The starting design was a 94-residue helical minibinder, modelled against a STAS/SEC14 domain-containing protein from Hymenobacteraceae. All structures and outcomes here came from computation, not measurement.

Target: MRKTYYASAGLTLDYDQGQKTAYAVWNGFLNSQEFKEATLKCLQLMEEEGVVRWLADNRKMKAIRQADQHWFVENIMPRMLQSTLRRMATLVSEDMFNKMAVDQIMQRIEQPDHLVLRDFNDEAQALAWLMMPLTEQGQRNSKESNG

Starting binder: SIDELIAELRRLLRESKDPREAELLEQLIRALERLKEQAGSSNSAPIFREVIRIIFELGDALGNPYAAIRLAFYVYFAYVRLIRRARERREEKQ

A model of the two together, with the target as the first chain:
């Protein structure tokens, strides 16, 4: 059952314990203090509950300040990579989806084995992808080839 | 790998029609080449931070901060693997 873990003007963060899935709905512009607080709550949930799947709904989110982007890379990204997270779907506006030249690059290069990130412009498609069995994506029954 | 990323960035550069995008792509490619060269040295961390700065400038220029974040994730993973392999090579020679 999906329950609200944290809510502010800029973020509603829900968690479904049975599916180990978090839902982050971002709204509007967040100043640096608001962004850091909201992002740290996301990380807190991720670490405390062993979140496996993440839907980031950014369709109504305004631009993130460049300094806050740098802060995220330095302070959040390493802990996300050390977490239980396996899939992150980002739901973006139609306008943003059509501007994704970098997304073409990401489709053509090998992504990390343990965490797969994908963008969507349709919520049903994002959820369908998130809920696919994890063993199908993360395991190929080749346990003896660890070098 | 960093090599795969560089190759794809060169493809994007060839197709680019925006002078600001092209300039940033050229800067990014060069910084990634330097990062590869300096892997395992004490100088690689400042170069990694420069790569991240350029990625976010590119995201701003393209109006797509989420693509910048995804690219930063990929570069971070690739950088960690690059350092690990450089360490392994030093250990093999000893």
């Amino acid at each position: 059952m999906r329950k609200t873990y944290y809510a502010s003007a800029g973020l509603t963060l829900d968690y479904d314990q049975g599916q180990k899935t978090a839902y982050a709905v971002w709204n509007g512009f967040l100043n640096s203090q608001e962004f850091k607080e909201a992002t740290l709550k996301c990380l807190q949930l991720m670490e405390e509950e062993g979140v496996v799947r993440w839907l980031a709904d950014n369709r109504k989110m305004k631009a993130i300040r460049q300094a806050d982007q740098h802060w995220f890379v330095e302070n959040i990204m390493p802990r996300m990579l050390q977490s239980t997270l396996r899939r992150m779907a980002t739901l973006v506006s139609e306008d943003m989806f059509n501007k994704m030249a970098v997304d073409q690059i990401m489709q053509r290069i090998e992504q990390p084995d343990h965490l797969v990130l994908r963008d969507f412009n349709d919520e049903a498609q994002a959820l369908a992808w998130l809920m696919m069995p994890l063993t199908e994506q993360g395991q190929r029954n080749s346990k003896e080839s660890n070098g | 790998s960093i090599d795969e990323l560089i190759a794809e960035l060169r493809r994007l550069l060839r197709e680019s029609k925006d002078p600001r995008e092209a300039e940033l792509l050229e800067q990014l490619i060069r910084a990634l080449e330097r990062l590869k060269e300096q892997a395992g040295s004490s100088n690689s961390a400042p170069i990694f931070r420069e790569v991240i700065r350029i990625i976010f400038e590119l995201g701003d220029a393209l109006g797509n901060p989420y693509a910048a974040i995804r690219l930063a994730f990929y570069v971070y993973f690739a950088y960690v693997r690059l350092i690990r392999r450089a360490r392994e090579r030093r250990e093999e020679k000893q």

The binder's helix 4 supplied most of the interface. Its F73 sat among target F72, M77, M80, L81 and L117, its R70 formed salt bridges with target D103 and D119, and its Y74 lay against target M106 and I109. On one flank, binder helix 1 met target I105, R108 and I109. On the other, helix 3 rested on target Q69, H70 and V73.

## Design 1: E8→D and Y66→R

Predicted binding deteriorated after E8→D and Y66→R, so the start remained the working design. Binder E8, in helix 1, had touched target I105 and R108, while Y66, in helix 4, had lain against target N58, M61 and M96. The variant could not be placed reliably on the target, so its contacts could not show whether the shorter acid or the new positive charge was responsible.

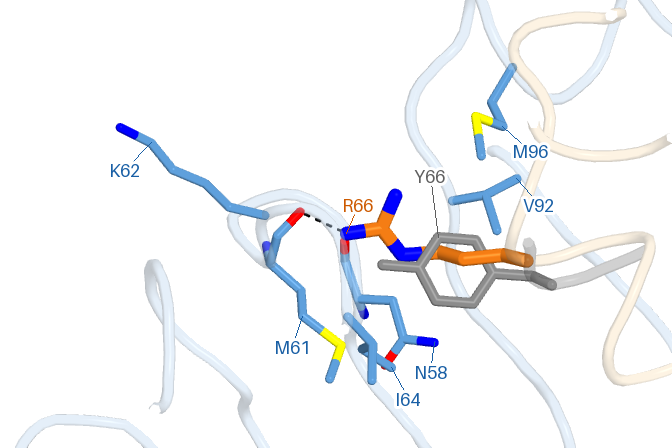
Y66→R near target N58, M61 and M96, with the old side chain in gray, the new one in orange and target residues in blue. Throughout, dashed lines are the polar contacts of just the one model drawn; the text goes by what most predictions agree on, which may be fewer bonds.

## Design 2: F56→I

With F56→I introduced, binding was predicted to improve, and the replacement was kept. In helix 3, the phenylalanine had covered target Q69, H70 and V73; isoleucine kept the first two and exchanged V73 for Q66. Elsewhere, binder Y74 gained a hydrogen bond to the backbone of target E110, and binder R70 left target M106. The smaller, branched side chain may have let the helices settle more favorably.

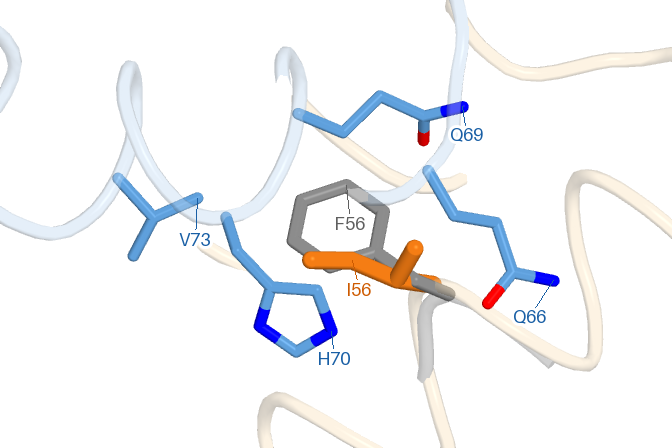
F56→I beside target Q66, Q69, H70 and V73.

## Design 3: A67→F

Looked at A67→F next; the predicted call was enhanced binding, and it joined the working design. This helix 4 position touched target V102 both before and after. The ring plausibly buried more of that nonpolar surface than a methyl group could, outweighing a lost hydrogen bond between binder D60 and target Q66.

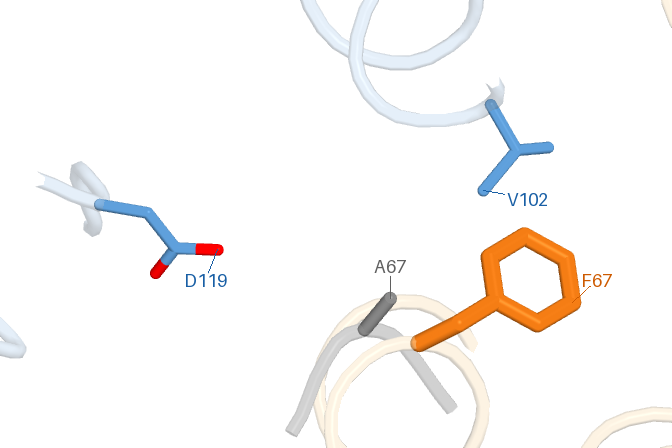
A67→F with target V102 and D119.

## Design 4: R11→K and L12→F

The computed affinity of the variant with R11→K and L12→F came out about even with the working design, and neither was kept. In helix 1, lysine preserved the positive charge near target R108, so any repulsion probably persisted. Binder F12 added target V102 to the existing contact with I105, but binder E4 lost a hydrogen bond to the backbone of target E110. These small changes may have cancelled.

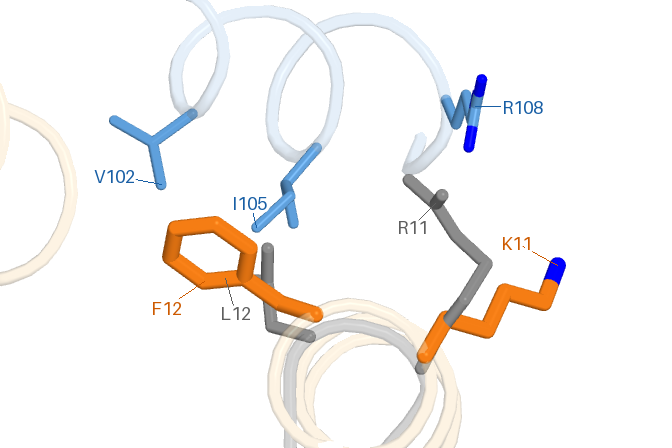
R11→K and L12→F facing target V102, I105 and R108.

## Design 5: I2→M and F77→W

Evaluated I2→M with F77→W; the predicted verdict was beneficial, and both were carried forward. In helix 4, F77 had touched only target P112, whereas the broader tryptophan spread along the target loop at E110, Q111 and P112. Binder F73 also reached target L115. Position 2, in helix 1, made no lasting target contact with either side chain. The visible changes centered on position 77, but the pairing left the credit unassigned.

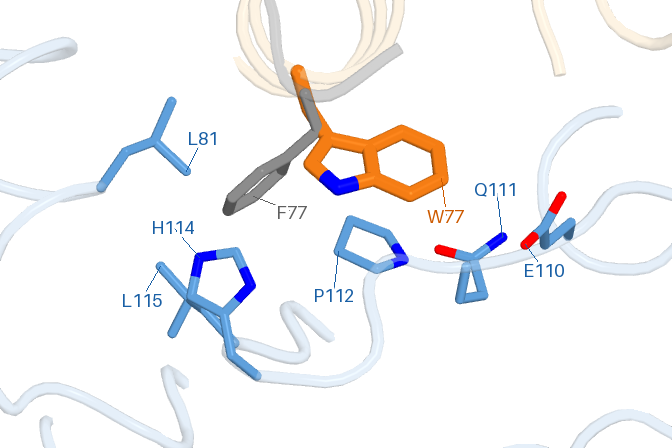
F77→W near target L81, E110, Q111 and P112.

## Design 6: W77→A

Predicted affinity for the W77→A variant stayed about the same, and the working design retained tryptophan. Alanine touched target L81 and P112 but gave up E110 and Q111. Target E110 also lost its packing with binder Y74 and its salt bridge with binder R81. That these losses cost so little suggested that a large ring at position 77 was dispensable here.

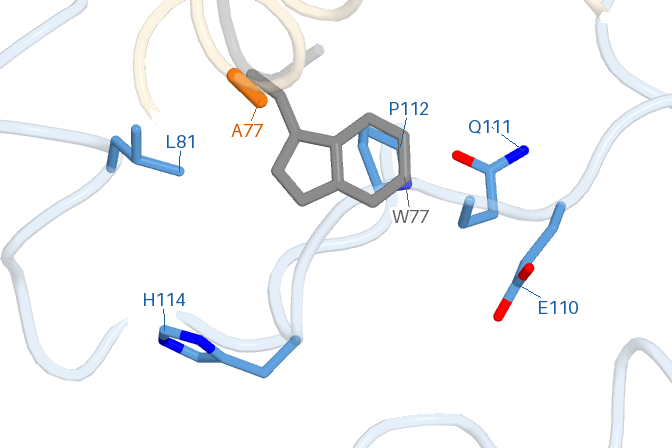
W77→A near target L81, E110, Q111 and P112.

## Design 7: P65→S and Y76→L

Modelled binding improved after P65→S and Y76→L, and both entered the working design. At the start of helix 4, proline had only grazed target Q69, and serine settled against it. Further along, tyrosine had touched target P78 and L81, while leucine met M77 and P78, a suitably nonpolar pair. Binder Y66 also moved from target N58 and M96 to M100 and D119, hydrogen bonding to the latter. Either replacement could have helped by reseating the helix.

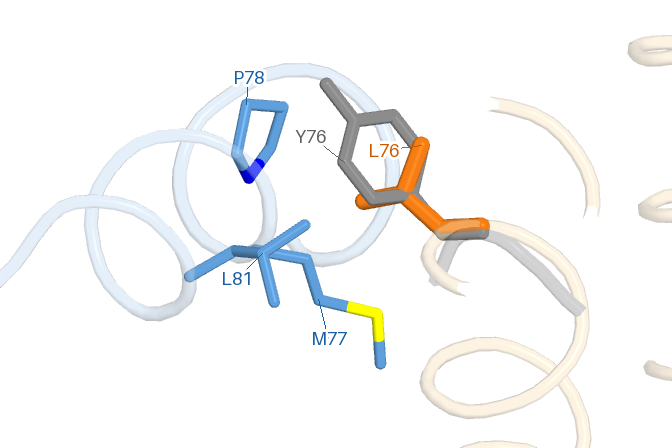
Y76→L beside target M77, P78 and L81.

## Design 8: R70→H and L71→R

With R70→H and L71→R introduced into helix 4, binding was predicted to weaken sharply, and both were dropped. Binder R70 had paired with target D103 and D119 and hydrogen bonded to the backbone of target L117. Histidine, shorter and mostly uncharged, only touched target T90. Binder L71 had brushed target M106; arginine there packed against it and formed a salt bridge with target D103. The new bridge apparently could not replace the old network, and binder Y66 also lost its hydrogen bond to target D119.

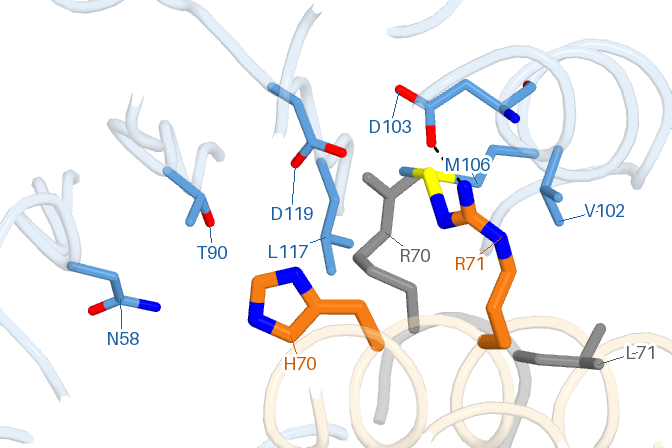
R70→H and L71→R among target T90, D103, M106, L117 and D119.

## Design 9: F73→N and R81→Y

Looked at F73→N with R81→Y; the predicted call was greatly reduced binding, and the working design stood. In helix 4, F73 had filled a hydrophobic pocket lined by target M77, L81, L115 and L117, of which the small, polar asparagine reached only M77. Tyrosine at binder position 81 gave up the salt bridge to target E110 and found no stable partner. The emptied pocket seemed the likelier cause, though the two replacements were not separated.

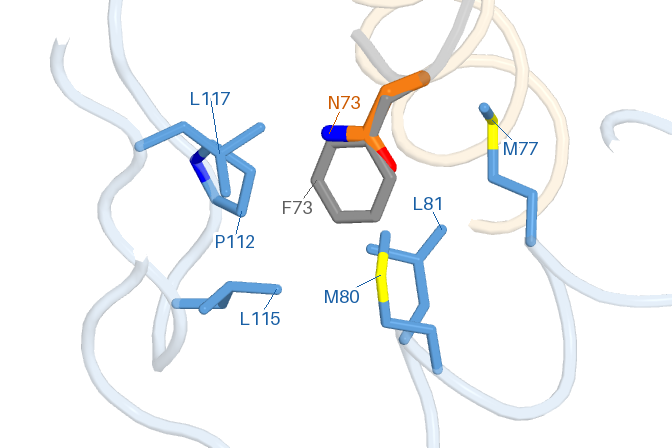
F73→N among target M77, L81, L115 and L117.

## Design 10: E8→R, F67→M and L71→D

The expected affinity of the variant with E8→R, F67→M and L71→D came out far behind the working design, and none was kept. Reversing the charge at binder position 8 turned a salt bridge with target R108 into a meeting of like charges. Binder F67 had covered target M100 and V102, whereas methionine touched D103 instead. Aspartate at position 71 pressed a charge against nonpolar target M106, which leucine had only skimmed. Any of these could have contributed.

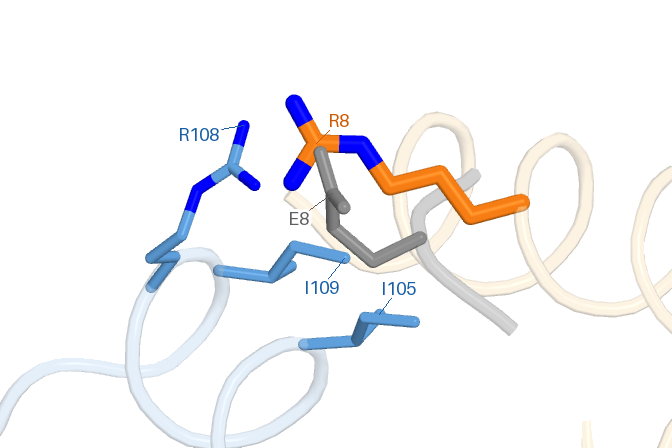
E8→R facing target I105, R108 and I109.

## Design 11: A72→I

Evaluated A72→I; the predicted verdict was detrimental, so alanine stayed. Both side chains touched target V73 and M77, but their helix 4 neighbors lost ground: binder I69 left target M77, binder L76 left target P78, and binder W77 left target L81. The added bulk probably wedged the helix away from a surface that alanine already fitted.

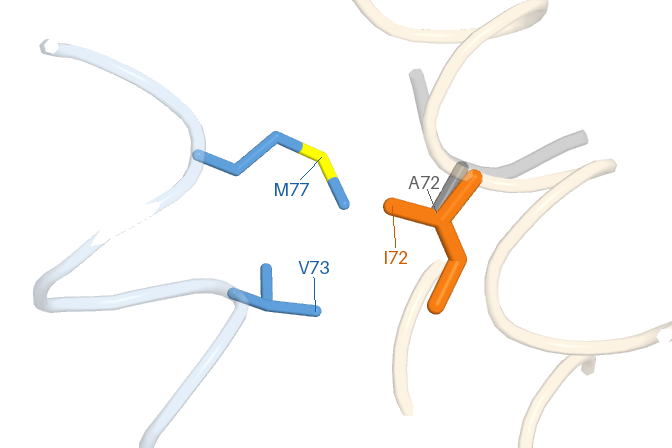
A72→I against target V73 and M77.

## Design 12: I56→V, F73→R and Y74→W

Predicted affinity for the variant with I56→V, F73→R and Y74→W went down steeply, and all were discarded. Valine kept the same target partners as isoleucine. Arginine at position 73 reached target M77, M80 and L117 but lost L81 and L115, and it brought a charge into the hydrophobic pocket. Tryptophan at position 74 still lay on target M106 and I109 but lacked the tyrosine's hydrogen bond to the E110 backbone. Together with design 9, this suggested that the pocket disfavored polar side chains, although neither design isolated that effect.

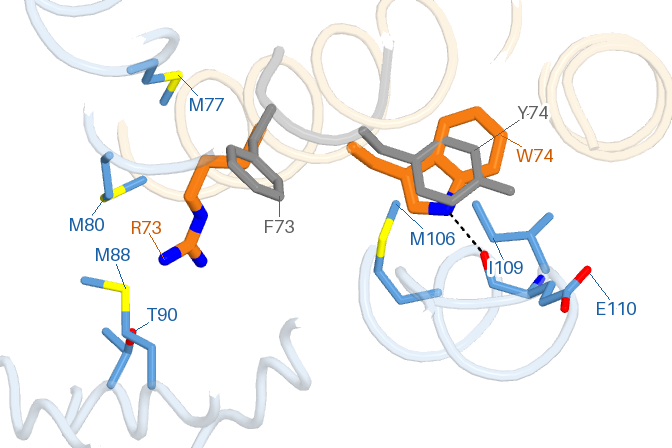
F73→R and Y74→W with target M77, M80, M106, I109 and E110.

## Design 13: Y66→H, I69→L and V80→Y

Computed binding improved after Y66→H, I69→L and V80→Y, and these helix 4 replacements were all kept. Histidine let go of target M100 but preserved the contacts with T90 and V92 and the hydrogen bond to D119. Leucine retained target Q69 and M77 while losing F72. Binder V80 had lacked a steady partner, and the longer tyrosine reached target L81, perhaps extending the buried surface. Binder L12 also gained target I105. No single replacement could be credited.

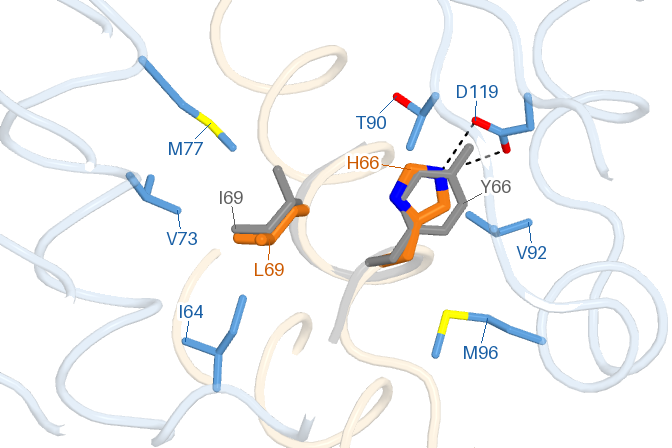
Y66→H and I69→L near target M77, T90, V92 and D119.

## Design 14: L12→F and D60→T

With L12→F and D60→T introduced, binding was predicted to stay about the same, and neither was adopted. Phenylalanine traded leucine's contacts with target M100 and I105 for A101. In helix 3, threonine hydrogen bonded to target Q66, which aspartate had scarcely reached. Such a bond competes with water and may have added little. As in design 4, a pair that included F12 brought no evident gain.

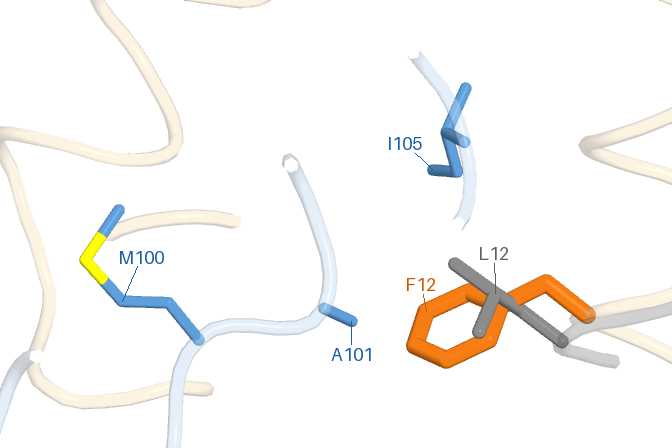
L12→F beside target M100, A101 and I105.

## Design 15: D60→A, H66→Y and W77→A

Looked at D60→A, H66→Y and W77→A together; the predicted call was reduced binding, and the working design was unchanged. Binder position 60 remained at the fringe of target Q66. Tyrosine at position 66 regained target M100 and kept the bond to D119, while alanine at position 77 again released target E110 and Q111. Binder R70 lost its salt bridge to target D103 and its hydrogen bond to the L117 backbone, although binder R81 gained a bridge to target D113. Since W77→A alone had been neutral earlier, the disturbance around R70 offered a plausible explanation.

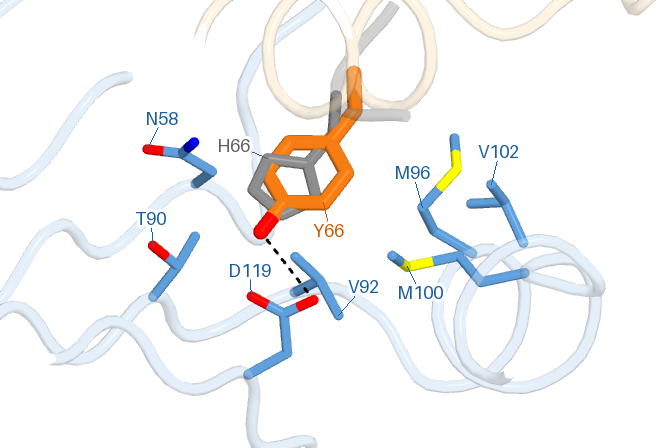
H66→Y among target T90, V92, M100 and D119.

## The resulting binder

Design 13 was the best overall, with a confidently modelled interface and predicted binding far better than the start. It carried I2→M, F56→I, P65→S, Y66→H, A67→F, I69→L, Y76→L, F77→W and V80→Y.

Final binder: SMDELIAELRRLLRESKDPREAELLEQLIRALERLKEQAGSSNSAPIFREVIRIIIELGDALGNSHFALRLAFYVLWAYYRLIRRARERREEKQ

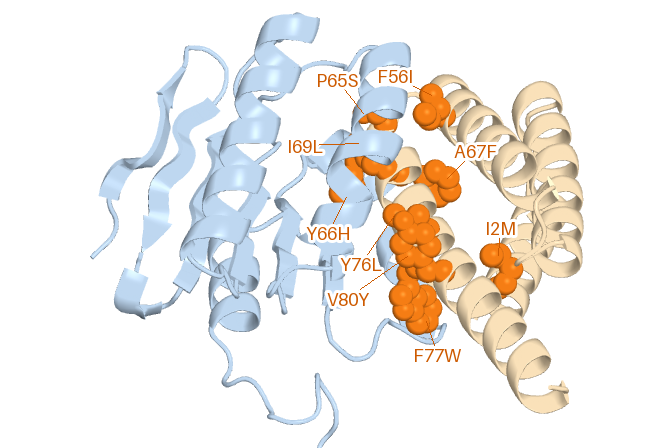
The final complex, with the target in pale blue, the binder in pale orange and side chains that differ from the start as orange spheres.

## What this target wants

The predictions favored an interface carried by binder helix 4. At its center were a hydrophobic ring at position 73 for the pocket of target M77, M80, L81, L115 and L117, an arginine at 70 spanning target D103 and D119, and a tyrosine at 74 covering target M106 and I109 while bonding to the E110 backbone. Every design that replaced one of these fared far worse, though always alongside other replacements.

Single replacements supported isoleucine over phenylalanine at binder position 56, phenylalanine over alanine at 67, and a small alanine at 72. Grouped replacements were consistent with serine at 65, a ring at 66 that hydrogen bonds to target D119, leucines at 69 and 76, tyrosine at 80, and glutamate at 8 opposite target R108. Binder positions 11, 12, 60 and 77 appeared more tolerant, depending on context.

The predictions argued against polar or charged side chains at binder position 73, charges at 71, a positive charge at 8, extra bulk at 72, and changes that pulled R70 away from the target's two aspartates.